# A minibinder along the strand edge of a Desulforhabdus amnigena peptidase

The binder covered a surface of the Desulforhabdus amnigena peptidase made up of an exposed strand edge, neighbouring helices bearing histidines and charged residues, and loops that mixed hydrophobic and polar side chains. All structures and binding effects described here were computed, and none was tested by experiment.

Target sequence: MSTFWSRSIFATMQGTIWLYFTADVEHPVVELLESRLAGFFPCTVRLGEQIGLPKNAFVPSRGQYRASLVLQRLRELGPSGDFRLAIIGADLFEAGLNFVFGQADVLHRCAVISLKRLHMEYPGRPLTRGVFCHRVLTEAVHEIGHLAGLGHCPDPTCVMHFSNSLIDTDRKGPGFCKNCRSLFYKP

Starting binder sequence: MIAEIERAIEKAQTEEMREALREIKAILEGEPTEEERERAFRRFQVISRLIEREAAGLYQHGGIEFNF

The predicted pose of the binder on its target:
């Protein structure tokens, strides 16, 4: 009777988000995500064990890890009924794309984000601690939004808007637009 | 080919994908060189794969500019 997407989103978000970090991720990023992520979702946030990246996921000619292979390893960690988010320092790509900021697998409830490109600058946007933290939070919220059942949003100020570049990420920030937020809060 | 592109436009979740598909359609409906046609076709194949992944719950977030 209910619209399937409205009610599923609420039901899906009851649980735990497990955070997994590679060794090269600095402690302030761990603190940021552990403390701030629960403000966006009705979930408990917990730290999992430190992780390494699968050797076979690295492509030397690109200097990048293939996101799907990283996710394949991540879905073997932690409880399969909870969300699992890996945060890594290394760069990511996927077949057909030059790079990804992150990738989500809704079926297996796992996602990965890379900090590598979030450190970059472009004319008119110098890197500050605040800019970097805002980007990290934006990317994490984006991927978990997918795990919660949201697709991409056409509103360029919504966290669920597709970022083709870092400029897009900076334009939107970690907040949901009115439409996407309403999908979260409908019983 | 054109019908396939039109179906992909209907399935795309982002305006960026739809815009890319419309560009590909326009190139193929014009008089492209052989190189232009092949590039357009490869770009279409990549975007189609992304649309299929999204339908299966696999979302990518990043640069769509493709290596050929």
């Amino acid at each position: 009777m209910s619209t399937f997407w409205s009610r599923s989103i609420f039901a899906t978000m009851q649980g735990t988000i497990w955070l997994y970090f590679t060794a090269d991720v600095e402690h302030p990023v761990v603190e940021l995500l552990e403390s701030r992520l629960a403000g966006f979702f009705p979930c408990t946030v917990r730290l999992g064990e430190q992780i390494g990246l699968p050797k076979n996921a690295f492509v030397p000619s690109r200097g990048q890890y293939r996101a799907s292979l990283v996710l394949q390893r991540l879905r073997e960690l932690g409880p399969s009924g909870d969300f699992r988010l890996a945060i890594i320092g290394a760069d990511l790509f996927e077949a057909g794309l030059n790079f990804v900021f992150g990738q989500a697998d809704v079926l297996h409830r796992c996602a990965v984000i890379s900090l590598k490109r979030l450190h970059m600058e472009y004319p008119g946007r110098p890197l500050t601690r605040g800019v970097f933290c805002h980007r990290v939070l934006t990317e994490a919220v984006h991927e978990i939004g997918h795990l919660a059942g949201l697709g991409h949003c056409p509103d360029p100020t919504c966290v669920m808007h597709f970022s083709n570049s870092l400029i897009d990420t900076d334009r939107k920030g970690p907040g949901f637009c009115k439409n996407c937020r309403s999908l979260f809060y409908k019983p | 080919m054109i019908a396939e592109i039109e179906r992909a436009i209907e399935k795309a979740q982002t305006e960026e994908m739809r815009e890319a598909l419309r560009e590909i359609k326009a190139i193929l409906e014009g008089e492209p060189t052989e190189e232009e046609r092949e590039r357009a076709f490869r770009r279409f194949q990549v975007i189609s794969r992304l649309i299929e992944r999204e339908a299966a719950g696999l979302y990518q977030h990043g640069g769509i500019e493709f290596n050929f």

The 68-residue minibinder laid a short strand, Leu58 to Gly62, beside the target's strand, Phe101 to Asp105. Its second and third helices and the loop after its strand met the surrounding target loops. Each mutant was made from the best design so far and compared with it.

## The binder strand and the helix before it

The swap G62V, at the end of the binder strand, left predicted binding about the same. Gly62 had made a backbone hydrogen bond with the target's Ser163, whereas valine lay against the target's Leu97 and Val100. The second helix gained contacts, but the binder's Leu50, Gln60 and His61 each lost some packing. Gains and losses may have cancelled, and glycine stayed.

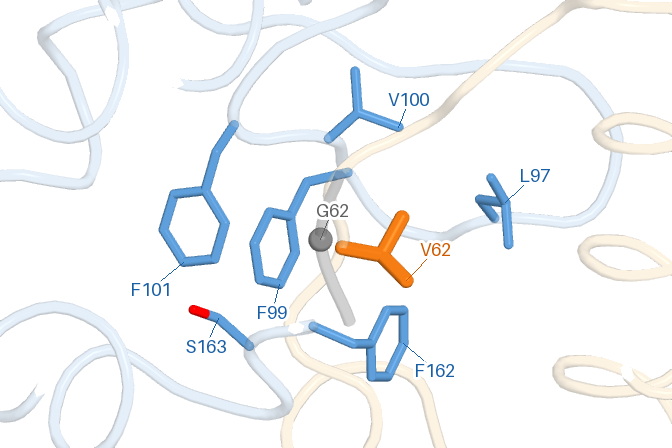
G62V is shown with the old residue in gray, the new one in orange and target residues, including Leu97, Val100 and Ser163, in blue. These views use one predicted model apiece and draw its polar contacts as dashes; the text follows the consensus of the predictions, so the two can differ.

In the third helix, V46Q also made no real difference to predicted binding. Valine had rested against the target's Gly96, and glutamine kept that contact while hydrogen bonding to the glycine's backbone. Such a bond may only repay the cost of displacing water, and the swap was not kept.

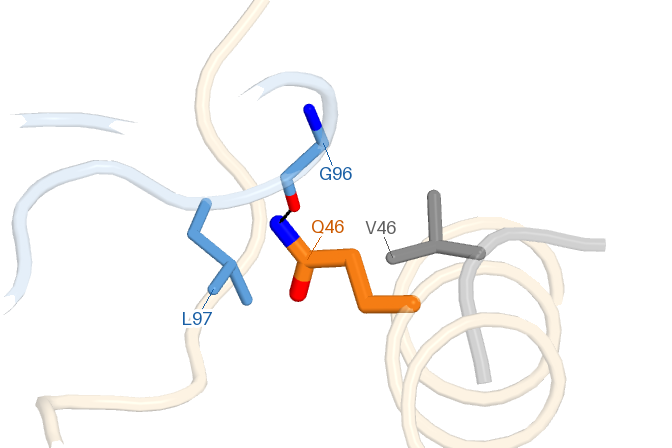
V46Q appears beside the target's Gly96 and Leu97.

The mutant E54K, farther along that helix, was predicted to bind far worse and was dropped. Glu54 had only grazed the target's His152, yet with lysine the binder could not be placed reliably. Reversing the charge may have disturbed the local electrostatics, but so faint a contact did not explain so large a loss.

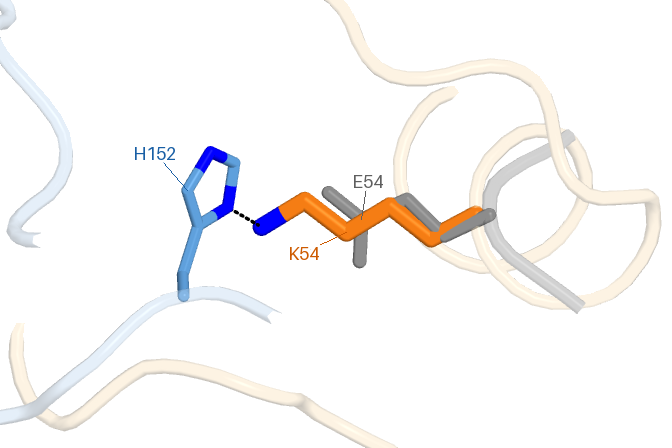
E54K is drawn with the target's His152.

With H61M, in the strand, the design was predicted to bind worse. His61 had paired its backbone with the target's Phe101 and Gly102, hydrogen bonded to Glu139, Ser163 and Lys172, and nestled against His142 and Phe162. The methionine mutant had no dependable binding pose, and histidine stayed. Methionine offers similar bulk, but probably could not replace the ring nitrogens that donate and accept hydrogen bonds.

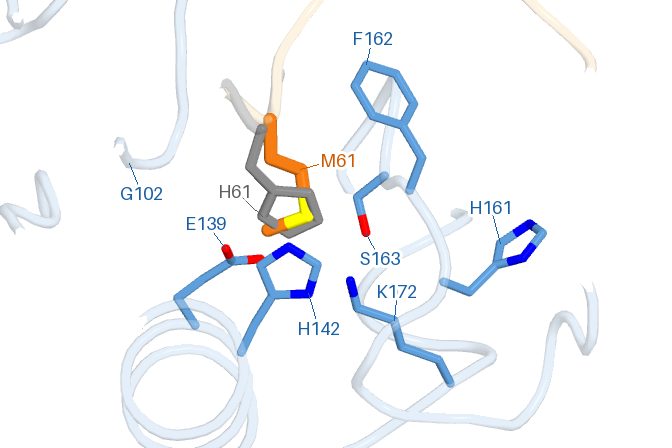
H61M is shown among target residues including Glu139, His142, Ser163 and Lys172.

At the start of the strand, L58Q was predicted to bind about as well as the best design so far and was not adopted. Leucine had leaned on the target's Asp105, and glutamine did likewise while adding a hydrogen bond to it. The position evidently did not require a hydrophobic side chain.

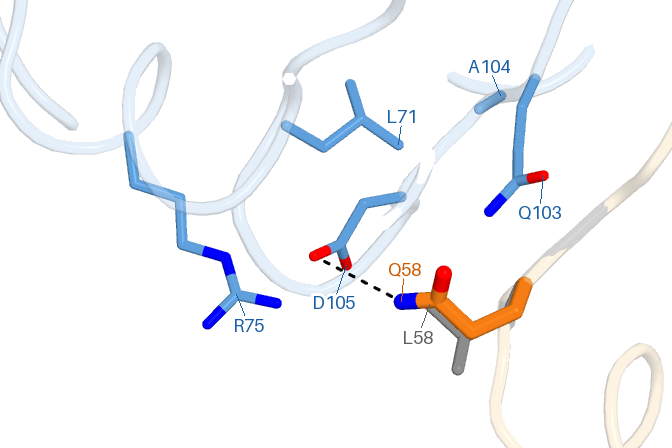
L58Q appears with target residues including Arg75, Gln103 and Asp105.

Predicted binding became far worse with L58D. The contact with the target's Asp105 gave way to a complex with no trustworthy arrangement, and leucine was retained. Since neutral glutamine had been tolerated, polarity alone was an unlikely cause. Repulsion from Asp105 was more plausible, perhaps compounded by aspartate's poor fit to strand geometry.

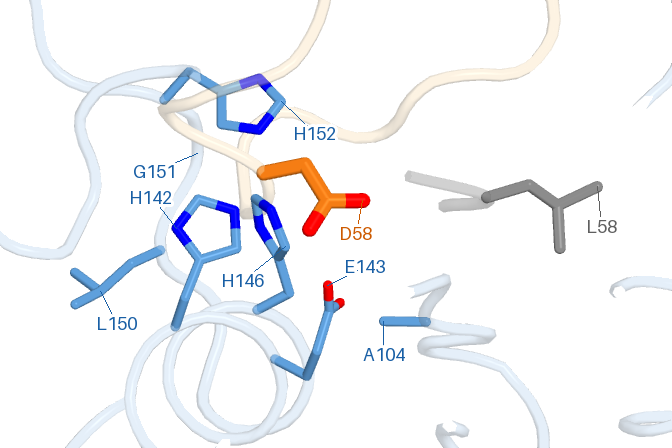
L58D is laid onto the earlier design's pose, with target residues including Ala104, His142, Glu143 and His146.

The strand mutant H61S was predicted to bind worse and was set aside. Where histidine had bridged the target's Glu139, Ser163 and Lys172, serine left the binder's placement uncertain. Its hydroxyl can form hydrogen bonds, but the side chain was probably too short to span those partners or fill the space between them.

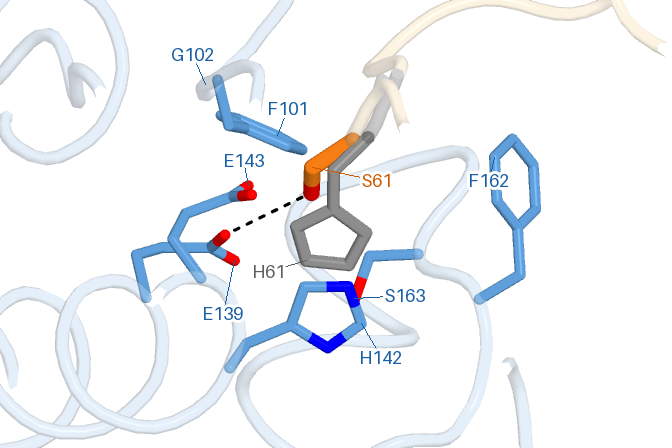
H61S is drawn with target residues including Glu139, His142, Phe162 and Ser163.

Back in the third helix, V46M left predicted binding essentially unchanged. Methionine touched the target's Gly96 just as valine had, and its extra length found no new partner. The starting sequence remained the best design so far.

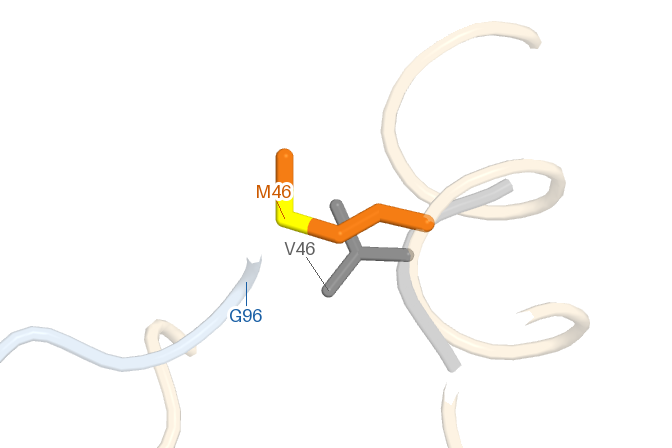
V46M is shown next to the target's Gly96.

## The target loop around Phe162 and Asn164

The mutant I64L, in the loop after the binder strand, was predicted to bind better. Isoleucine had contacted the target's Leu97 and Phe162, with its backbone hydrogen bonded to Asn164, whereas leucine settled against Phe162 and Asn164. The binder's Glu16 also came against Phe162, while its Arg53 lost a hydrogen bond to the backbone of the target's Ala95. Moving the side-chain branch away from the backbone may have eased the loop's fit. The swap was carried forward.

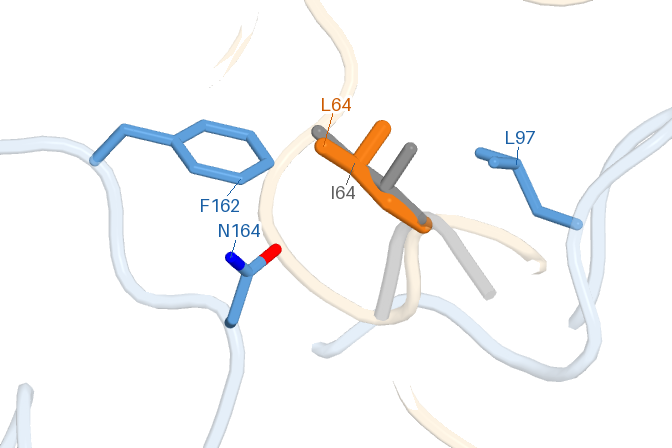
I64L appears with the target's Leu97, Phe162 and Asn164.

Added to this design, E16K in the second helix had little effect on predicted binding and was not kept. Glutamate had lain against the target's Phe162, and lysine met Asn164 instead. The binder's Leu64 and Glu65 gained contact with the target's Leu97, while Glu65 lost its backbone hydrogen bond to Asn98. The sign of the charge at position 16 seemed to matter little.

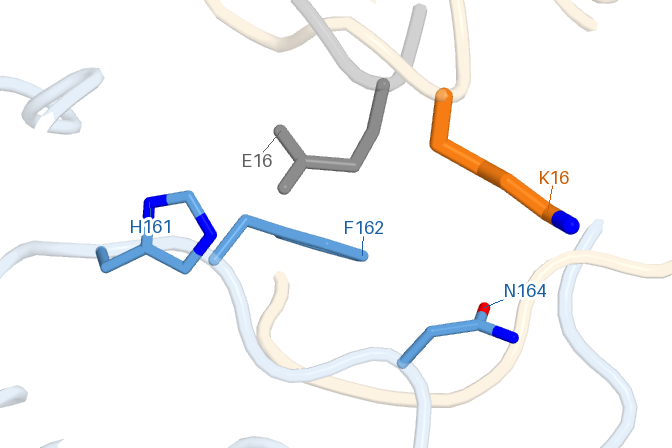
E16K is drawn beside the target's His161, Phe162 and Asn164.

## Side chains of the strand and third helix

The strand swap H61A gave a mutant predicted to bind far worse, and it was discarded. No reliable pose remained to compare with histidine's bonds to the target's Glu139, Ser163 and Lys172. Alanine retains the backbone groups needed for strand pairing, so the loss suggested that pairing depended on support from the side chain.

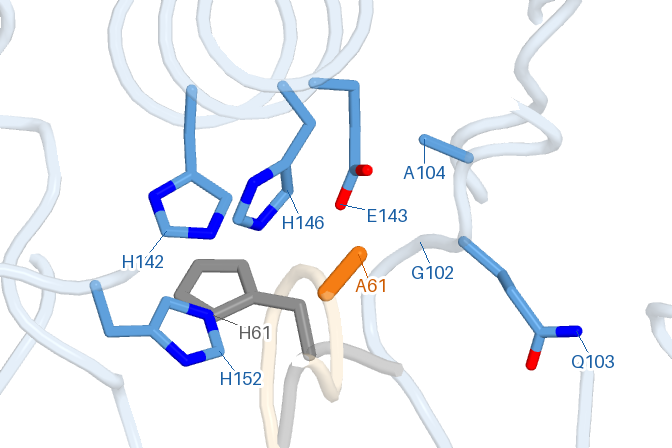
H61A is shown with target residues including Gly102, His142, Glu143 and His146.

With R53A, in the third helix, the design was predicted to bind worse. In the best design so far, Arg53 only brushed the target's Glu94 and Gln103, yet the alanine mutant found no well-defined position. A longer-range attraction to Glu94 may have been lost, although the contacts left the cause open. Arginine stayed.

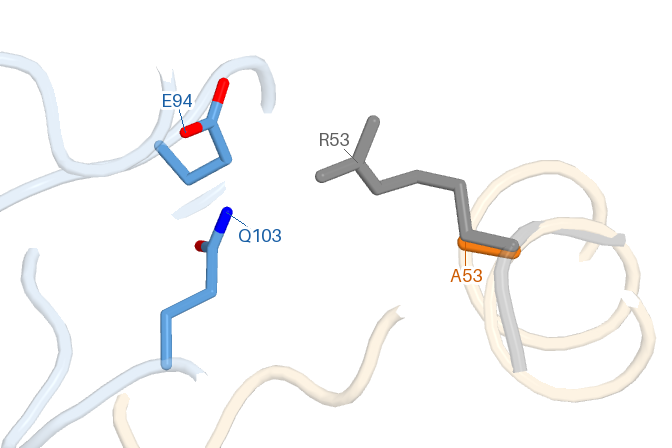
R53A appears near the target's Glu94 and Gln103.

The mutant Y59P, within the strand, was predicted to bind far worse and was rejected. Tyr59 had made a backbone hydrogen bond with the target's Ala104 and rested against Val106, His146 and Gly151. With proline, the complex could not be modelled with confidence. Proline lacks both the aromatic ring and the backbone amide hydrogen, so packing and strand pairing may have suffered together.

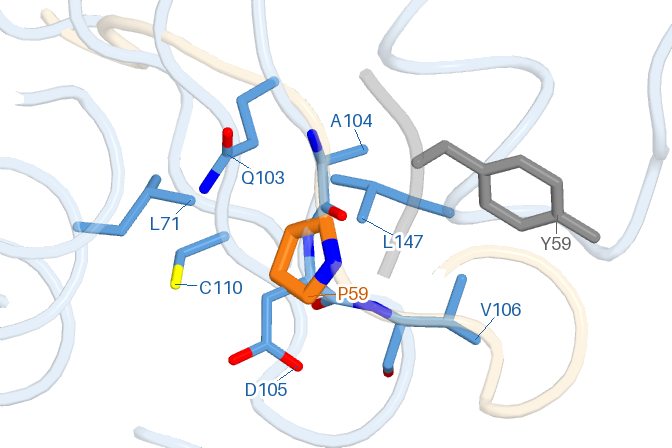
Y59P is superimposed on the earlier design's pose, with target residues including Ala104, Asp105 and Val106.

For H61G, predicted binding was also far worse. Histidine's hydrogen bonds and its fit against the target's His142 and Phe162 gave way to an unresolved pose, and the swap was dropped. Glycine presumably emptied the site and loosened the strand. Methionine and serine had cost less, perhaps by retaining some bulk or polarity, though they were tried before I64L.

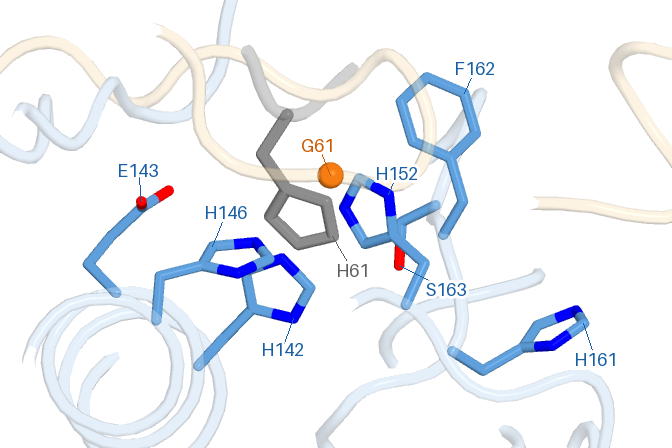
H61G is placed on the earlier design's pose, among target residues including His142, Phe162 and Ser163.

The third-helix mutant E54D was predicted to bind worse, so glutamate stayed. The light touch of Glu54 on the target's His152 disappeared, and aspartate held no consistent contact. The binder's Arg53 regained its bond to the target's Ala95, but Glu16 lost its packing against the target's Phe162, and Glu65 its backbone bond to the target's Asn98. Negative charge alone was apparently insufficient; glutamate's reach or greater preference for helices may also have counted.

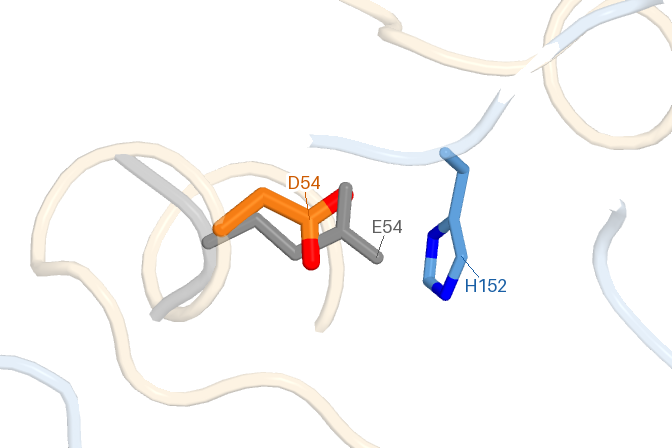
E54D is shown alongside the target's His152.

In the strand, L58F left predicted binding about level and was not taken up. Phenylalanine lay against the target's Asp105 as leucine had, while the binder's Gln60 lost contact with the target's Glu94 and Leu97. Position 58 had thus accepted aliphatic, amide and aromatic side chains, all uncharged.

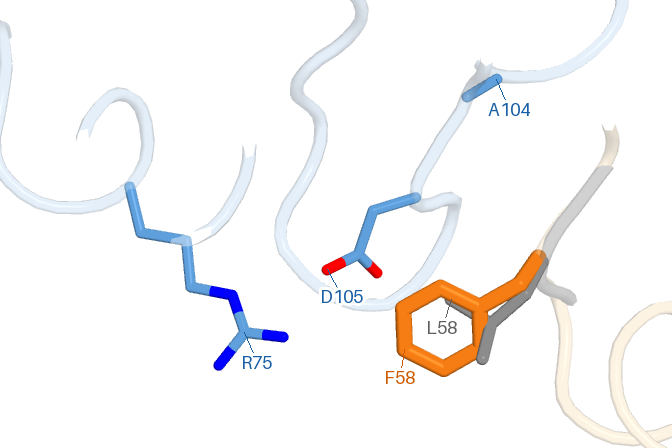
L58F is drawn with the target's Arg75, Ala104 and Asp105.

## The binder's loops

With G63Q, just past the strand, the design was predicted to bind better. Gly63 had made backbone hydrogen bonds with the target's Asn98 and Phe99 in the starting design, but only skimmed that loop after I64L. Glutamine restored those bonds, added a side-chain hydrogen bond to Asn98, and fitted against Asn98, Phe99 and Asn164. A less flexible backbone and an amide able to pair with asparagine probably steadied the binder loop.

Elsewhere, the binder's Arg53 bonded to the target's Ala95 backbone and its Glu54 to the target's His152, while its Leu64 replaced its Leu50 against the target's Leu97. The binder's Glu16 lost packing against the target's Phe162, and its Glu65 lost a backbone bond to Asn98. G63Q was carried forward with I64L.

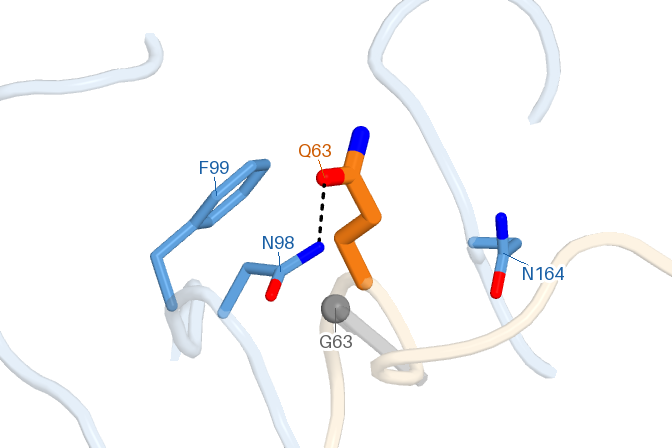
G63Q appears with the target's Asn98, Phe99 and Asn164.

The mutant T14V, in the loop before the second helix, was predicted to bind better and was kept. Threonine had touched the target's His152, and valine reached Phe162 as well. Exchanging a hydroxyl for a methyl preserved the branched shape and probably suited the aromatic neighbour. The gain came even though the binder's Glu16 lost a hydrogen bond to the target's His161 and sat near the like-charged Asp168. The binder's Val46 and Gln60 also lost contact with the target's Gly96 and Val100, respectively.

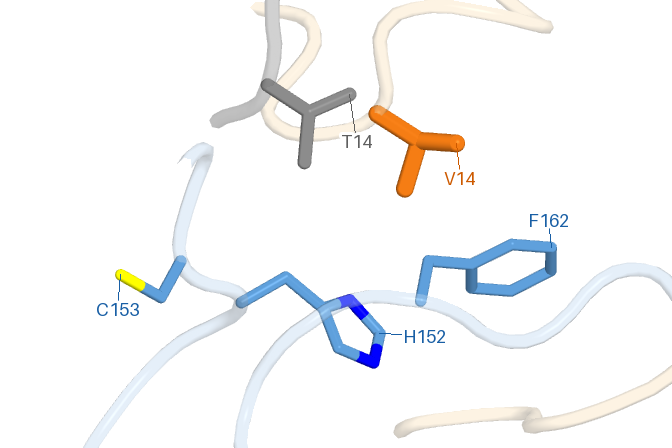
T14V is shown beside the target's His152, Cys153 and Phe162.

## The interface as a whole

The best design overall combined T14V, G63Q and I64L. It was predicted to bind far better than the starting design, and its interface was modelled with confidence.

Final binder sequence: MIAEIERAIEKAQVEEMREALREIKAILEGEPTEEERERAFRRFQVISRLIEREAAGLYQHGQLEFNF

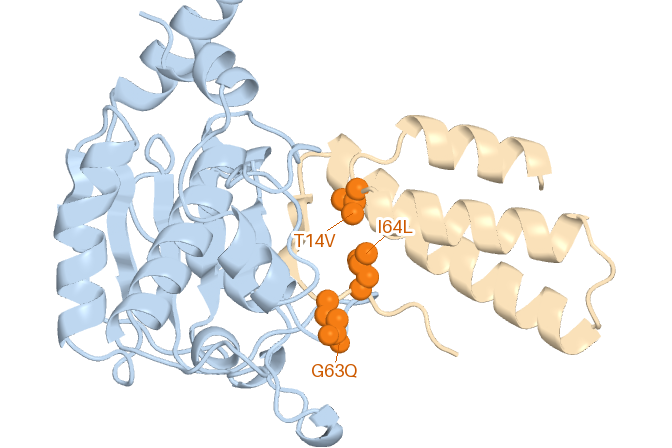
The final complex is shown with the target in pale blue, the binder in pale orange and the side chains changed by T14V, G63Q and I64L as orange spheres.

The predictions favored a binder strand paired with the target's strand edge and anchored by ring-bearing side chains. Histidine at position 61 joined the target's Glu139, Ser163 and Lys172, and no replacement tried matched it. Tyrosine at 59 combined backbone pairing with a fit against the target's Val106 and His146, although it was compared only with proline.

Around that core, the models preferred glutamine at binder position 63 beside the target's Asn98 and Phe99, and hydrophobic leucine at 64 and valine at 14 against the target's Phe162. They also favored keeping the long, charged Arg53 and Glu54, however slight their contacts sometimes looked. Binder positions 16, 46 and 62 tolerated the swaps tried, and 58 accepted varied uncharged side chains. The changes to avoid, by these predictions, were replacing His61, putting proline at 59 or aspartate at 58, trimming Arg53 to alanine, and shortening Glu54 or reversing its charge.